# Antibody substitutions against a heavy-metal-associated domain

The target is a heavy-metal-associated domain-containing protein from Bacillaceae: METRKISIVNLASQEDAEKVKQVLRDVWGIRGVDINVDKREAIVSFDAKAASFIDFQQAIADCGYQLENPEGDIKQDEF

The starting binder is an antibody Fv: VH: QVQLVQSGAEVKKPGASVKVSCKASGYSSTSKLVHWVRQAPGQGLEWMGYITLTTGRTKYNEKFKGKATMTSDTSASTAYMELSSLRSDDTAVYYCARNRQEEYYFHYWGQGTTVTVSS VL: DIVMTQSPSTLSASVGDRVTITCKASQSVDNYLAWYQQKPGKAPKLLISDATTLQSGVPSRFSGSGSGTEFTLTISSLQPDDFATYFCQQSSDAPVTFGQGTKLEIK

Predicted complex (target, then binder):
């Protein structure tokens, strides 16, 4: 079980928070999701044996959200 | 109500390719993942990987990288799996399956697509 | 990869019998274990999740037990509809892996 933080530059609203939360809940290996709009953060708890942190970062990026300081080879659109 | 409807049976010669489809409906509490699972005749089940219907993001079991290519058509709610350079030991039933969000079990299954590879 | 080993490979039993099928994991999978039933020509059907949780619509004569590396599926009183092949599946570690199956046949 790992708990990691994902910083999301354009996380601005509760609507964004719900979208990000649902996207993360779809990723295989997820165990918990907490979104803090004020801090522009997602906290993911997951099984590191079933998934890698990259999977959660890429899921957020694929939905058009910009990650701050991503780890690994993450494809995302530039601002 | 979740349903997964797969394309029909295929008979292929060695060296050919085949593309199997899986049309998904009923997304209520299910994840956006579509998994592919194969079952050779008289054998057990092998997880091949998944695709996220909405983004096309894939995760492969390493065993099937290079053999299988998963794609999706979001507007048609359809996942595809292409098998390349077919060999006789690729003969199997290929299932698509889906899980409920945050549950890591296959709650919903397609009817299966039989792929037969013979000379 | 986690190897899931089922025993027995084939089990002959009569209607009304109590049967037990065992699944062993090559390393701990905690409680991340499922049981499936499969009839010839049909897709597998999820019976039990998280080692012990009976799925909706599955008869109460089915039960699961175990944790870590050893798990059992029990059918308390076999019915004609229960003659099928049964698979266990772990979801603790990628890749997802299944047991080789147990064929439950009429005696």
């Amino acid at each position: 079980m790992e708990t990691r933080k994902i910083s999301i530059v354009n996380l601005a609203s509760q609507e964004d928070a719900e979208k990000v939360k649902q996207v993360l809940r779809d990723v295989w290996g997820i165990r918990g999701v907490d979104i803090n709009v004020d801090k522009r953060e997602a906290i993911v708890s997951f099984d590191a044996k079933a998934a890698s942190f990259i999977d959660f970062q890429q899921a957020i990026a694929d939905c058009g959200y910009q990650l701050e300081n991503p780890e690994g080879d993450i494809k995302q659109d530039e601002f | 109500q979740v349903q997964l409807v797969q394309s029909g049976a295929e008979v292929k010669k060695p060296g050919a390719s085949v593309k199997v489809s899986c049309k998904a409906s009923g997304y209520s509490s299910t994840s956006k993942l579509v998994h592919w699972v194969r079952q050779a005749p008289g054998q057990g089940l092998e997880w091949m990987g998944y695709i996220t219907l909405t983004t096309g993001r894939t995760k492969y079991n390493e065993k099937f990288k290079g053999k299988a290519t998963m794609t999706s058509d979001t507007s048609a709610s359809t996942a595809y799996m292409e098998l390349s350079s077919l060999r006789s030991d690729d003969t199997a039933v290929y299932y698509c399956a889906r899980n409920r969000q945050e549950e890591y079990y296959f709650h919903y299954w397609g009817q299966g697509t039989t792929v037969t590879v013979s000379s | 990869d986690i190897v899931m080993t089922q025993s027995p490979s084939t089990l002959s039993a009569s209607v009304g019998d109590r049967v037990t099928i065992t699944c062993k994991a090559s390393q701990s999978v905690d409680n991340y274990l499922a049981w499936y039933q499969q009839k010839p020509g049909k897709a597998p059907k999820l019976l039990i999740s998280d080692a012990t949780t009976l799925q909706s619509g599955v008869p109460s004569r089915f039960s699961g037990s175990g944790s870590g590396t050893e798990f059992t599926l029990t059918i308390s009183s076999l019915q004609p509809d229960d003659f099928a092949t049964y698979f266990c599946q772990q979801s603790s570690d990628a890749p997802v892996t299944f047991g080789q199956g147990t064929k439950l046949e009429i005696k």

Numbering runs sequentially along each chain, without an antibody numbering scheme. Every structure and outcome here comes from computation, and none from measurement.

The site centres on a target loop containing W28, which the heavy-chain and light-chain residues surround. Nearby on the target lie a helix bearing R25 and D26, a helical patch with D55, Q58 and D62, and a loop with K49 and A50. Each round alters the incumbent, the best design so far, and is judged against it.

## Round 1: heavy-chain R57N

Heavy-chain R57 rests against target Q58 and forms a salt bridge with target D62. Is asparagine likely to reinforce the interaction?

Yes, the prediction is that it does, and R57N is carried forward. N57 touches target A59 and D62 and hydrogen-bonds to the latter, while heavy-chain S31 gains a hydrogen bond to target D26. The shorter side chain may let this version of the antibody settle more snugly.

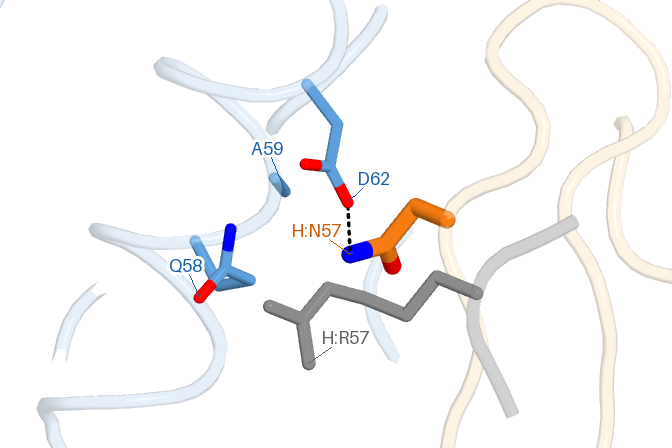
Heavy-chain R57N, with the old side chain in gray, the new in orange, and target Q58, A59 and D62 in blue. Dashes in these pictures mark polar contacts in a single prediction; the text goes by what most predictions agree on, which may be fewer bonds.

## Round 2: light-chain D93G

Light-chain D93 lies against target K49. Is binding diminished with glycine here?

Yes, predicted binding is diminished. G93 only grazes target K49 and A50, and several heavy-chain contacts disappear. An acidic side chain probably suits the neighbouring lysine, and glycine may also slacken the loop.

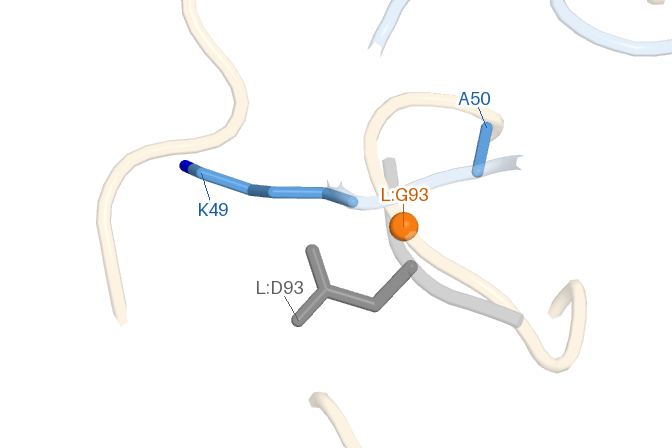
Light-chain D93G beside target K49 and A50.

## Round 3: light-chain S92N

Light-chain S92 shares a backbone-to-backbone hydrogen bond with target A50. What does asparagine do to the interaction?

It loosens the modelled interaction. The bond is gone, and N92 hardly reaches target K49 and A50. Serine's small size may be what lets the backbones meet.

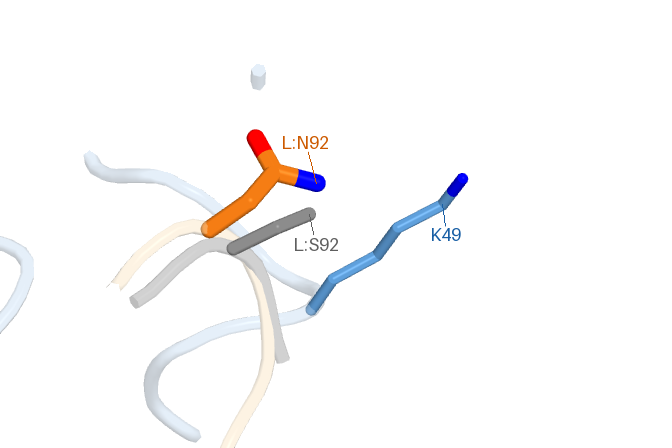
Light-chain S92N near target K49.

## Round 4: heavy-chain K32P and N57R

Heavy-chain K32 contacts target D26 through packing and a backbone hydrogen bond, while heavy-chain N57 meets target A59 and D62. In which direction, if any, does binding change when both are replaced?

Downward: predicted binding deteriorates sharply. P32 still touches target D26 but loses the hydrogen bond, and R57 now pairs with target D55. Undoing the first round probably costs something, and exchanging a flexible, positive lysine for rigid proline may add to the loss.

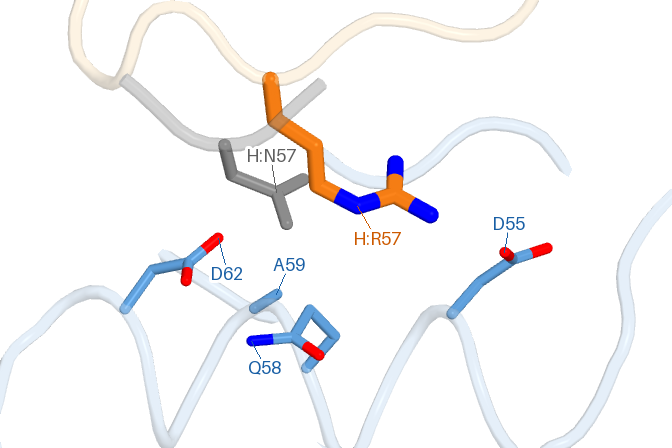
Heavy-chain N57R with target D55, Q58, A59 and D62.

## Round 5: light-chain S92Y

The incumbent still has light-chain S92, bonded through its backbone to target A50. Which way does affinity move with tyrosine?

Computed affinity moves far downward. No reliable bound arrangement emerges, so contacts cannot explain the drop, though it fits the idea that this position has little room.

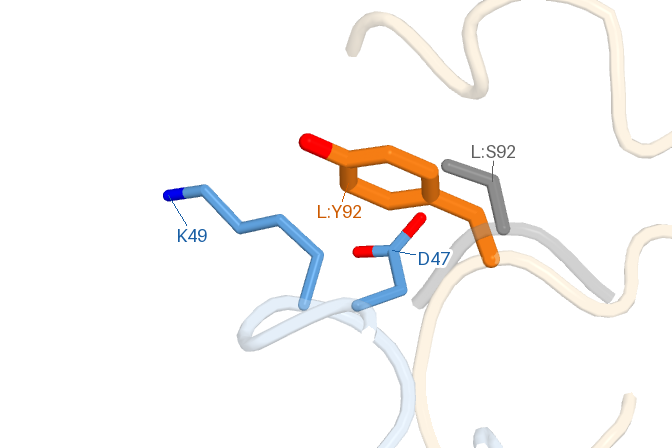
Light-chain S92Y with target D47 and K49.

## Round 6: heavy-chain K32V

Heavy-chain K32 lies against target D26 and makes a backbone hydrogen bond to it. With valine there, would you call the result a stronger or weaker binder?

Much weaker, by prediction. V32 keeps the packing without the hydrogen bond, and other heavy-chain contacts fall away. A short, neutral side chain may be a poor substitute for lysine beside an aspartate.

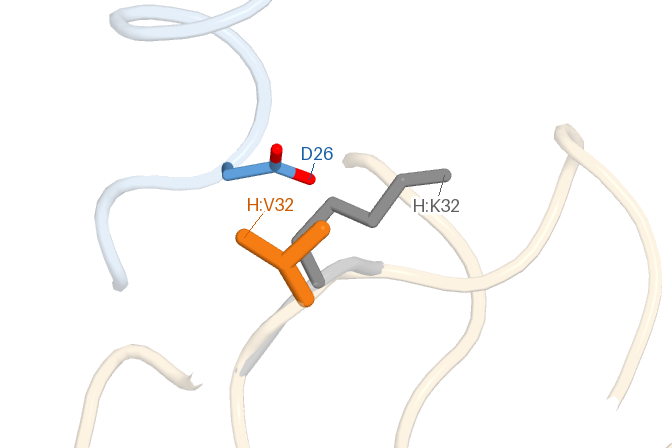
Heavy-chain K32V beside target D26.

## Round 7: light-chain V96M

Light-chain V96 sits against target W28. Is methionine likely to reinforce the interaction?

No, it is expected to undermine it severely. M96 still touches the tryptophan, but heavy-chain contacts with target D26, D62 and C63 are lost. The longer side chain may shift how the target sits between the chains.

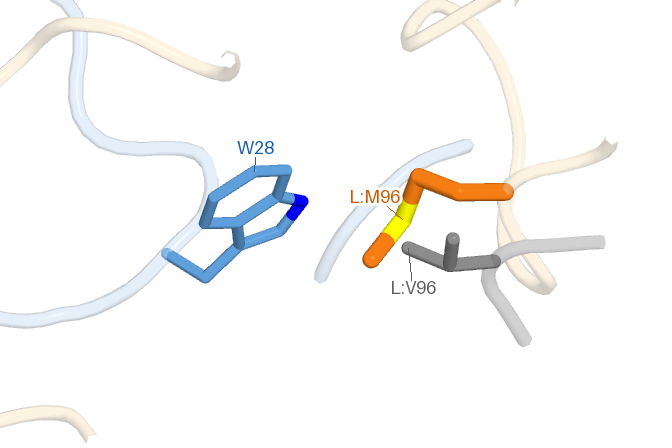
Light-chain V96M beside target W28.

## Round 8: heavy-chain K32S

Serine now replaces heavy-chain K32, with its packing and backbone hydrogen bond at target D26. Is binding diminished in this variant?

Yes, modelled binding is greatly diminished. S32 keeps the backbone bond and adds another hydrogen bond to target D26, although heavy-chain S31 loses its own. The backbone bond thus seems insufficient. Proline, valine and serine all lack lysine's length and charge, which may be what matters.

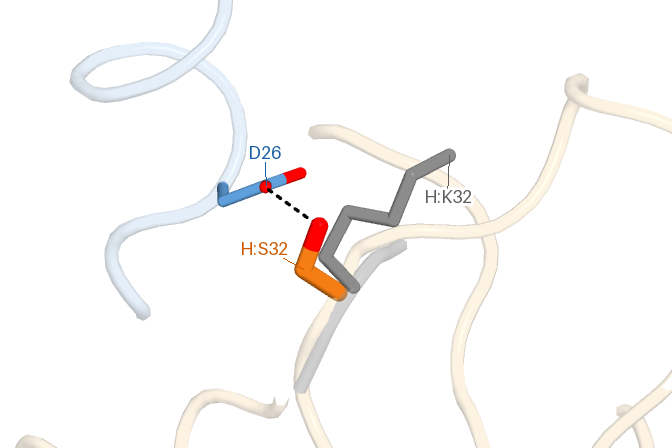
Heavy-chain K32S beside target D26.

## Round 9: heavy-chain T55V

Heavy-chain T55 touches target D62 and C63. What does the similarly shaped valine do to the interaction?

It loosens the predicted interaction considerably. V55 retains only target C63, and heavy-chain N57 loses its hydrogen bond to target D62. New hydrogen bonds from heavy-chain Y104 do not compensate. Threonine's hydroxyl probably suits this acidic edge better than a methyl group does.

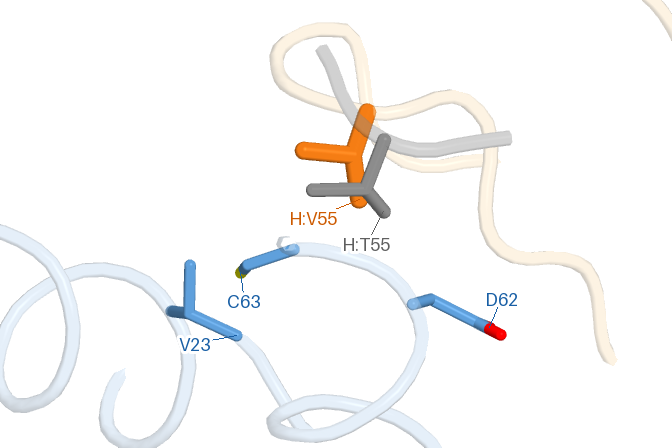
Heavy-chain T55V with target V23, D62 and C63.

## Round 10: heavy-chain K59N

Heavy-chain K59 lies against target D55 in a salt bridge. In which direction does binding change with asparagine?

Steeply downward, in the computation. N59 scarcely contacts target D55, presumably because a short amide has neither the reach nor the charge to pair with it.

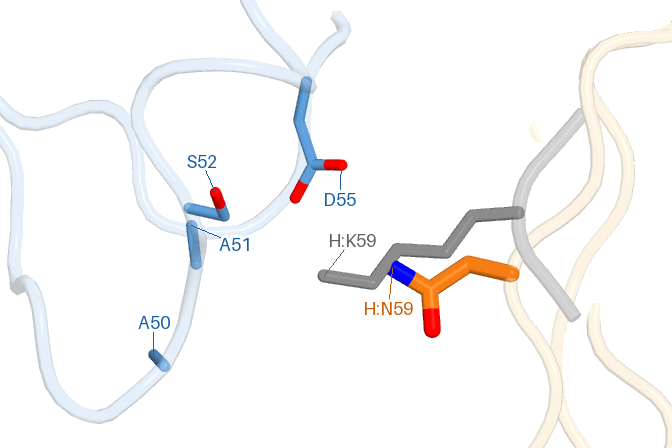
Heavy-chain K59N with target A50, A51, S52 and D55.

## Round 11: heavy-chain T30V and Y104N

Heavy-chain T30 has no lasting contact with the target. Heavy-chain Y104 spreads across target W28 through R31 and hydrogen-bonds to the backbone of target I30. Which way does affinity move with both substitutions?

Predicted affinity moves upward, and both join the incumbent. V30 just brushes target D26, while N104 touches target W28 and G29 and bonds to the latter's backbone. Heavy-chain S31 switches its hydrogen bond to the backbone of target D26, and light-chain Y32 gains one to target D47. The interface may be reseating favorably, but neither substitution can be credited alone.

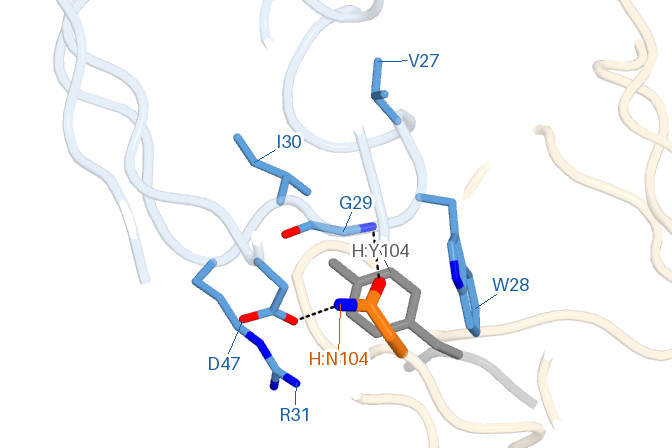
Heavy-chain Y104N with target V27 through R31 and D47.

## Round 12: light-chain A94I

The backbone of light-chain A94 hydrogen-bonds to that of target K49. Would isoleucine make a stronger or weaker binder?

Neither: predicted binding is comparable, and the incumbent stays. I94 leans on target W28 and A50, but the backbone bonds from light-chain positions 92 and 94 disappear. Added packing may roughly offset them.

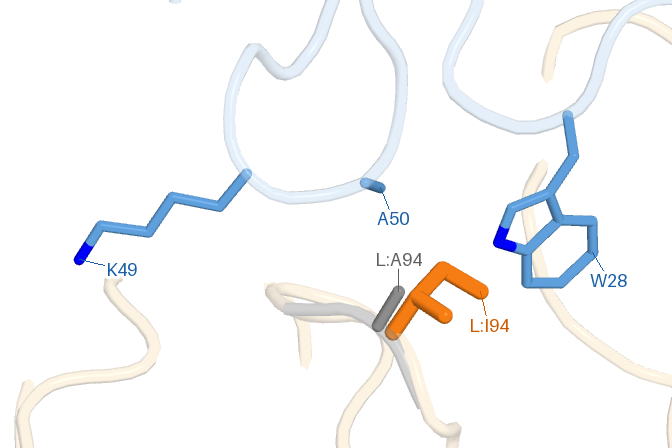
Light-chain A94I with target W28, K49 and A50.

## Round 13: heavy-chain N57R

Heavy-chain N57 now offers just a hydrogen bond to target D62. Is restoring arginine likely to reinforce the interaction?

Yes, the modelled interaction is reinforced, and R57 is carried forward. It recovers its original contact with target Q58 and salt bridge with target D62. Asparagine is preferred in round 1, so the choice appears to depend on the background, which now includes heavy-chain V30 and N104.

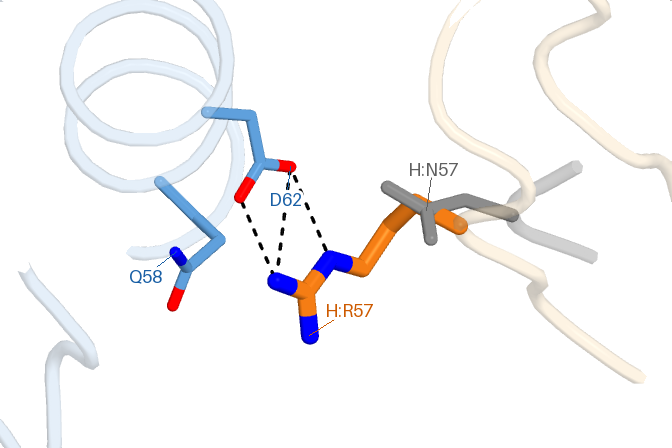
Heavy-chain N57R with target Q58 and D62.

## Round 14: heavy-chain L33R

Heavy-chain L33 rests on target W28. Is binding diminished with arginine?

Yes, computed binding falls a long way. R33 touches target V27 and W28 and bonds to the backbone of target D26, but heavy-chain S31 loses its bond to that backbone, and heavy-chain Q101 loses its bond to target Q22. A long, charged side chain is probably hard to accommodate beside the tryptophan.

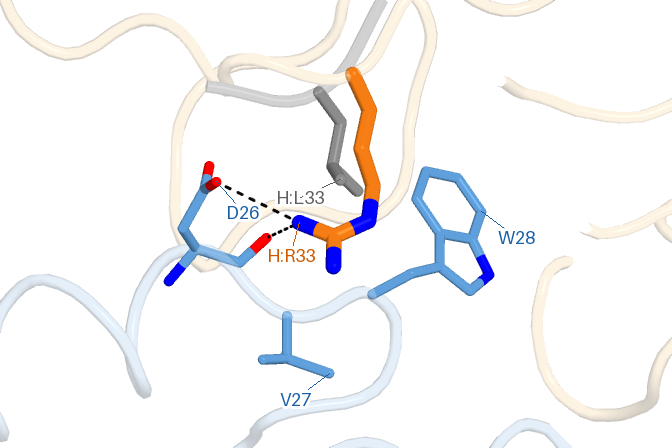
Heavy-chain L33R with target D26, V27 and W28.

## Round 15: heavy-chain Y105M

Heavy-chain Y105 makes only glancing contact with target W28. What does methionine do to the interaction?

Nothing notable: the predicted interaction holds, and the incumbent keeps its tyrosine. M105 is just as peripheral, which likely explains the tolerance.

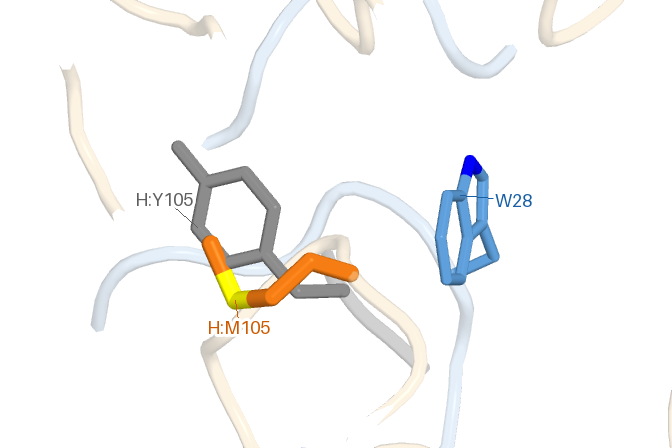
Heavy-chain Y105M near target W28.

## Round 16: heavy-chain E102Q and N104V

Heavy-chain E102 touches target R25 and I30, forming a salt bridge with the arginine. Heavy-chain N104 touches target W28 and bonds to the backbone of target G29. In which direction does this pair of substitutions take binding?

Downward: predicted binding deteriorates. Q102 trades the salt bridge for hydrogen bonds to target R25 and the backbone of target R31. V104 keeps the tryptophan contact but loses its hydrogen bond. Either loss could be responsible, and a new salt bridge from light-chain D50 to target R31 does not make up the difference.

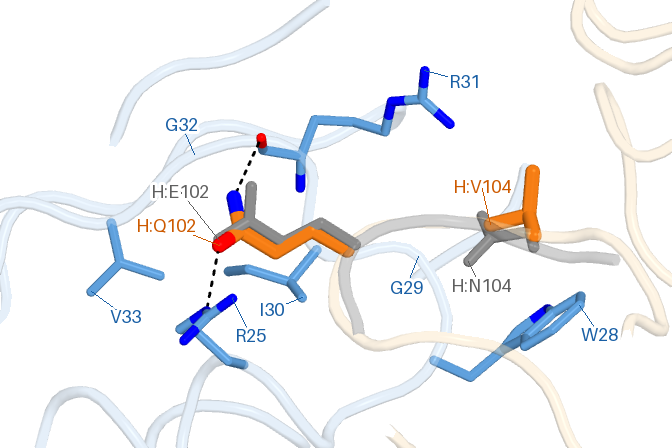
Heavy-chain E102Q and N104V with target R25 and W28 through V33.

## Round 17: heavy-chain S31H

Heavy-chain S31 sits against target D26 and hydrogen-bonds to its backbone. Would histidine make a stronger or weaker binder?

Weaker, by prediction. H31 only skims target D26, and heavy-chain K32 loses its hold on that residue too. The ring may be too bulky for such a close approach.

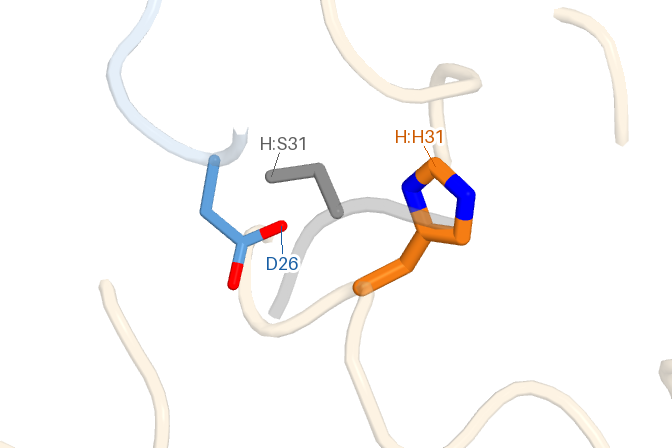
Heavy-chain S31H beside target D26.

## The resulting design

The best design overall is the incumbent from round 13: VH: QVQLVQSGAEVKKPGASVKVSCKASGYSSVSKLVHWVRQAPGQGLEWMGYITLTTGRTKYNEKFKGKATMTSDTSASTAYMELSSLRSDDTAVYYCARNRQEENYFHYWGQGTTVTVSS VL: DIVMTQSPSTLSASVGDRVTITCKASQSVDNYLAWYQQKPGKAPKLLISDATTLQSGVPSRFSGSGSGTEFTLTISSLQPDDFATYFCQQSSDAPVTFGQGTKLEIK

It is predicted to bind far better than the start. Because heavy-chain position 57 returns to arginine, it differs only by heavy-chain T30V and Y104N.

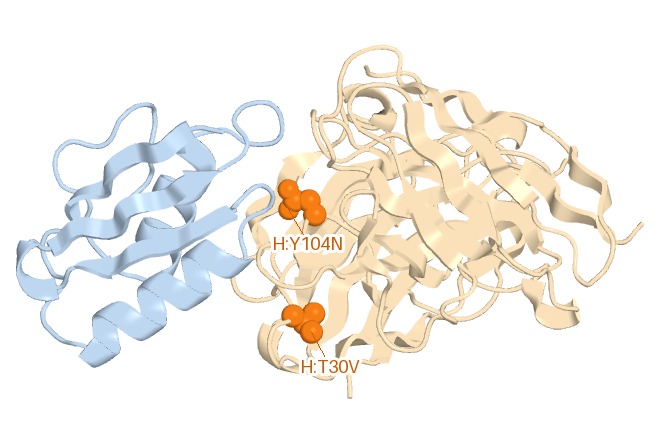
The final complex, with the target in pale blue, the binder in pale orange, and the side chains that differ from the start as orange spheres.

## What this target wants from a binder

The predictions favor a close enclosure for target W28, built from heavy-chain L33, H35, Y50, N99, N104 and F106 and light-chain V96. The leucine and valine are best left compact and nonpolar, and heavy-chain N104 is favored together with V30.

Around that core, they favor complementary charges: heavy-chain K32 by target D26, heavy-chain K59 by target D55 and, in the final background, heavy-chain R57 by target D62, with polar heavy-chain T55 alongside. Heavy-chain E102 opposite target R25 fits this pattern, though it is never changed alone. Near target K49 and A50, the preference is for small light-chain S92 and acidic D93.

The changes to avoid, by these predictions, are added bulk at heavy-chain S31 or light-chain S92, removal of either interface lysine, and longer side chains at heavy-chain L33 or light-chain V96. A new contact should always be weighed against those its neighbours lose.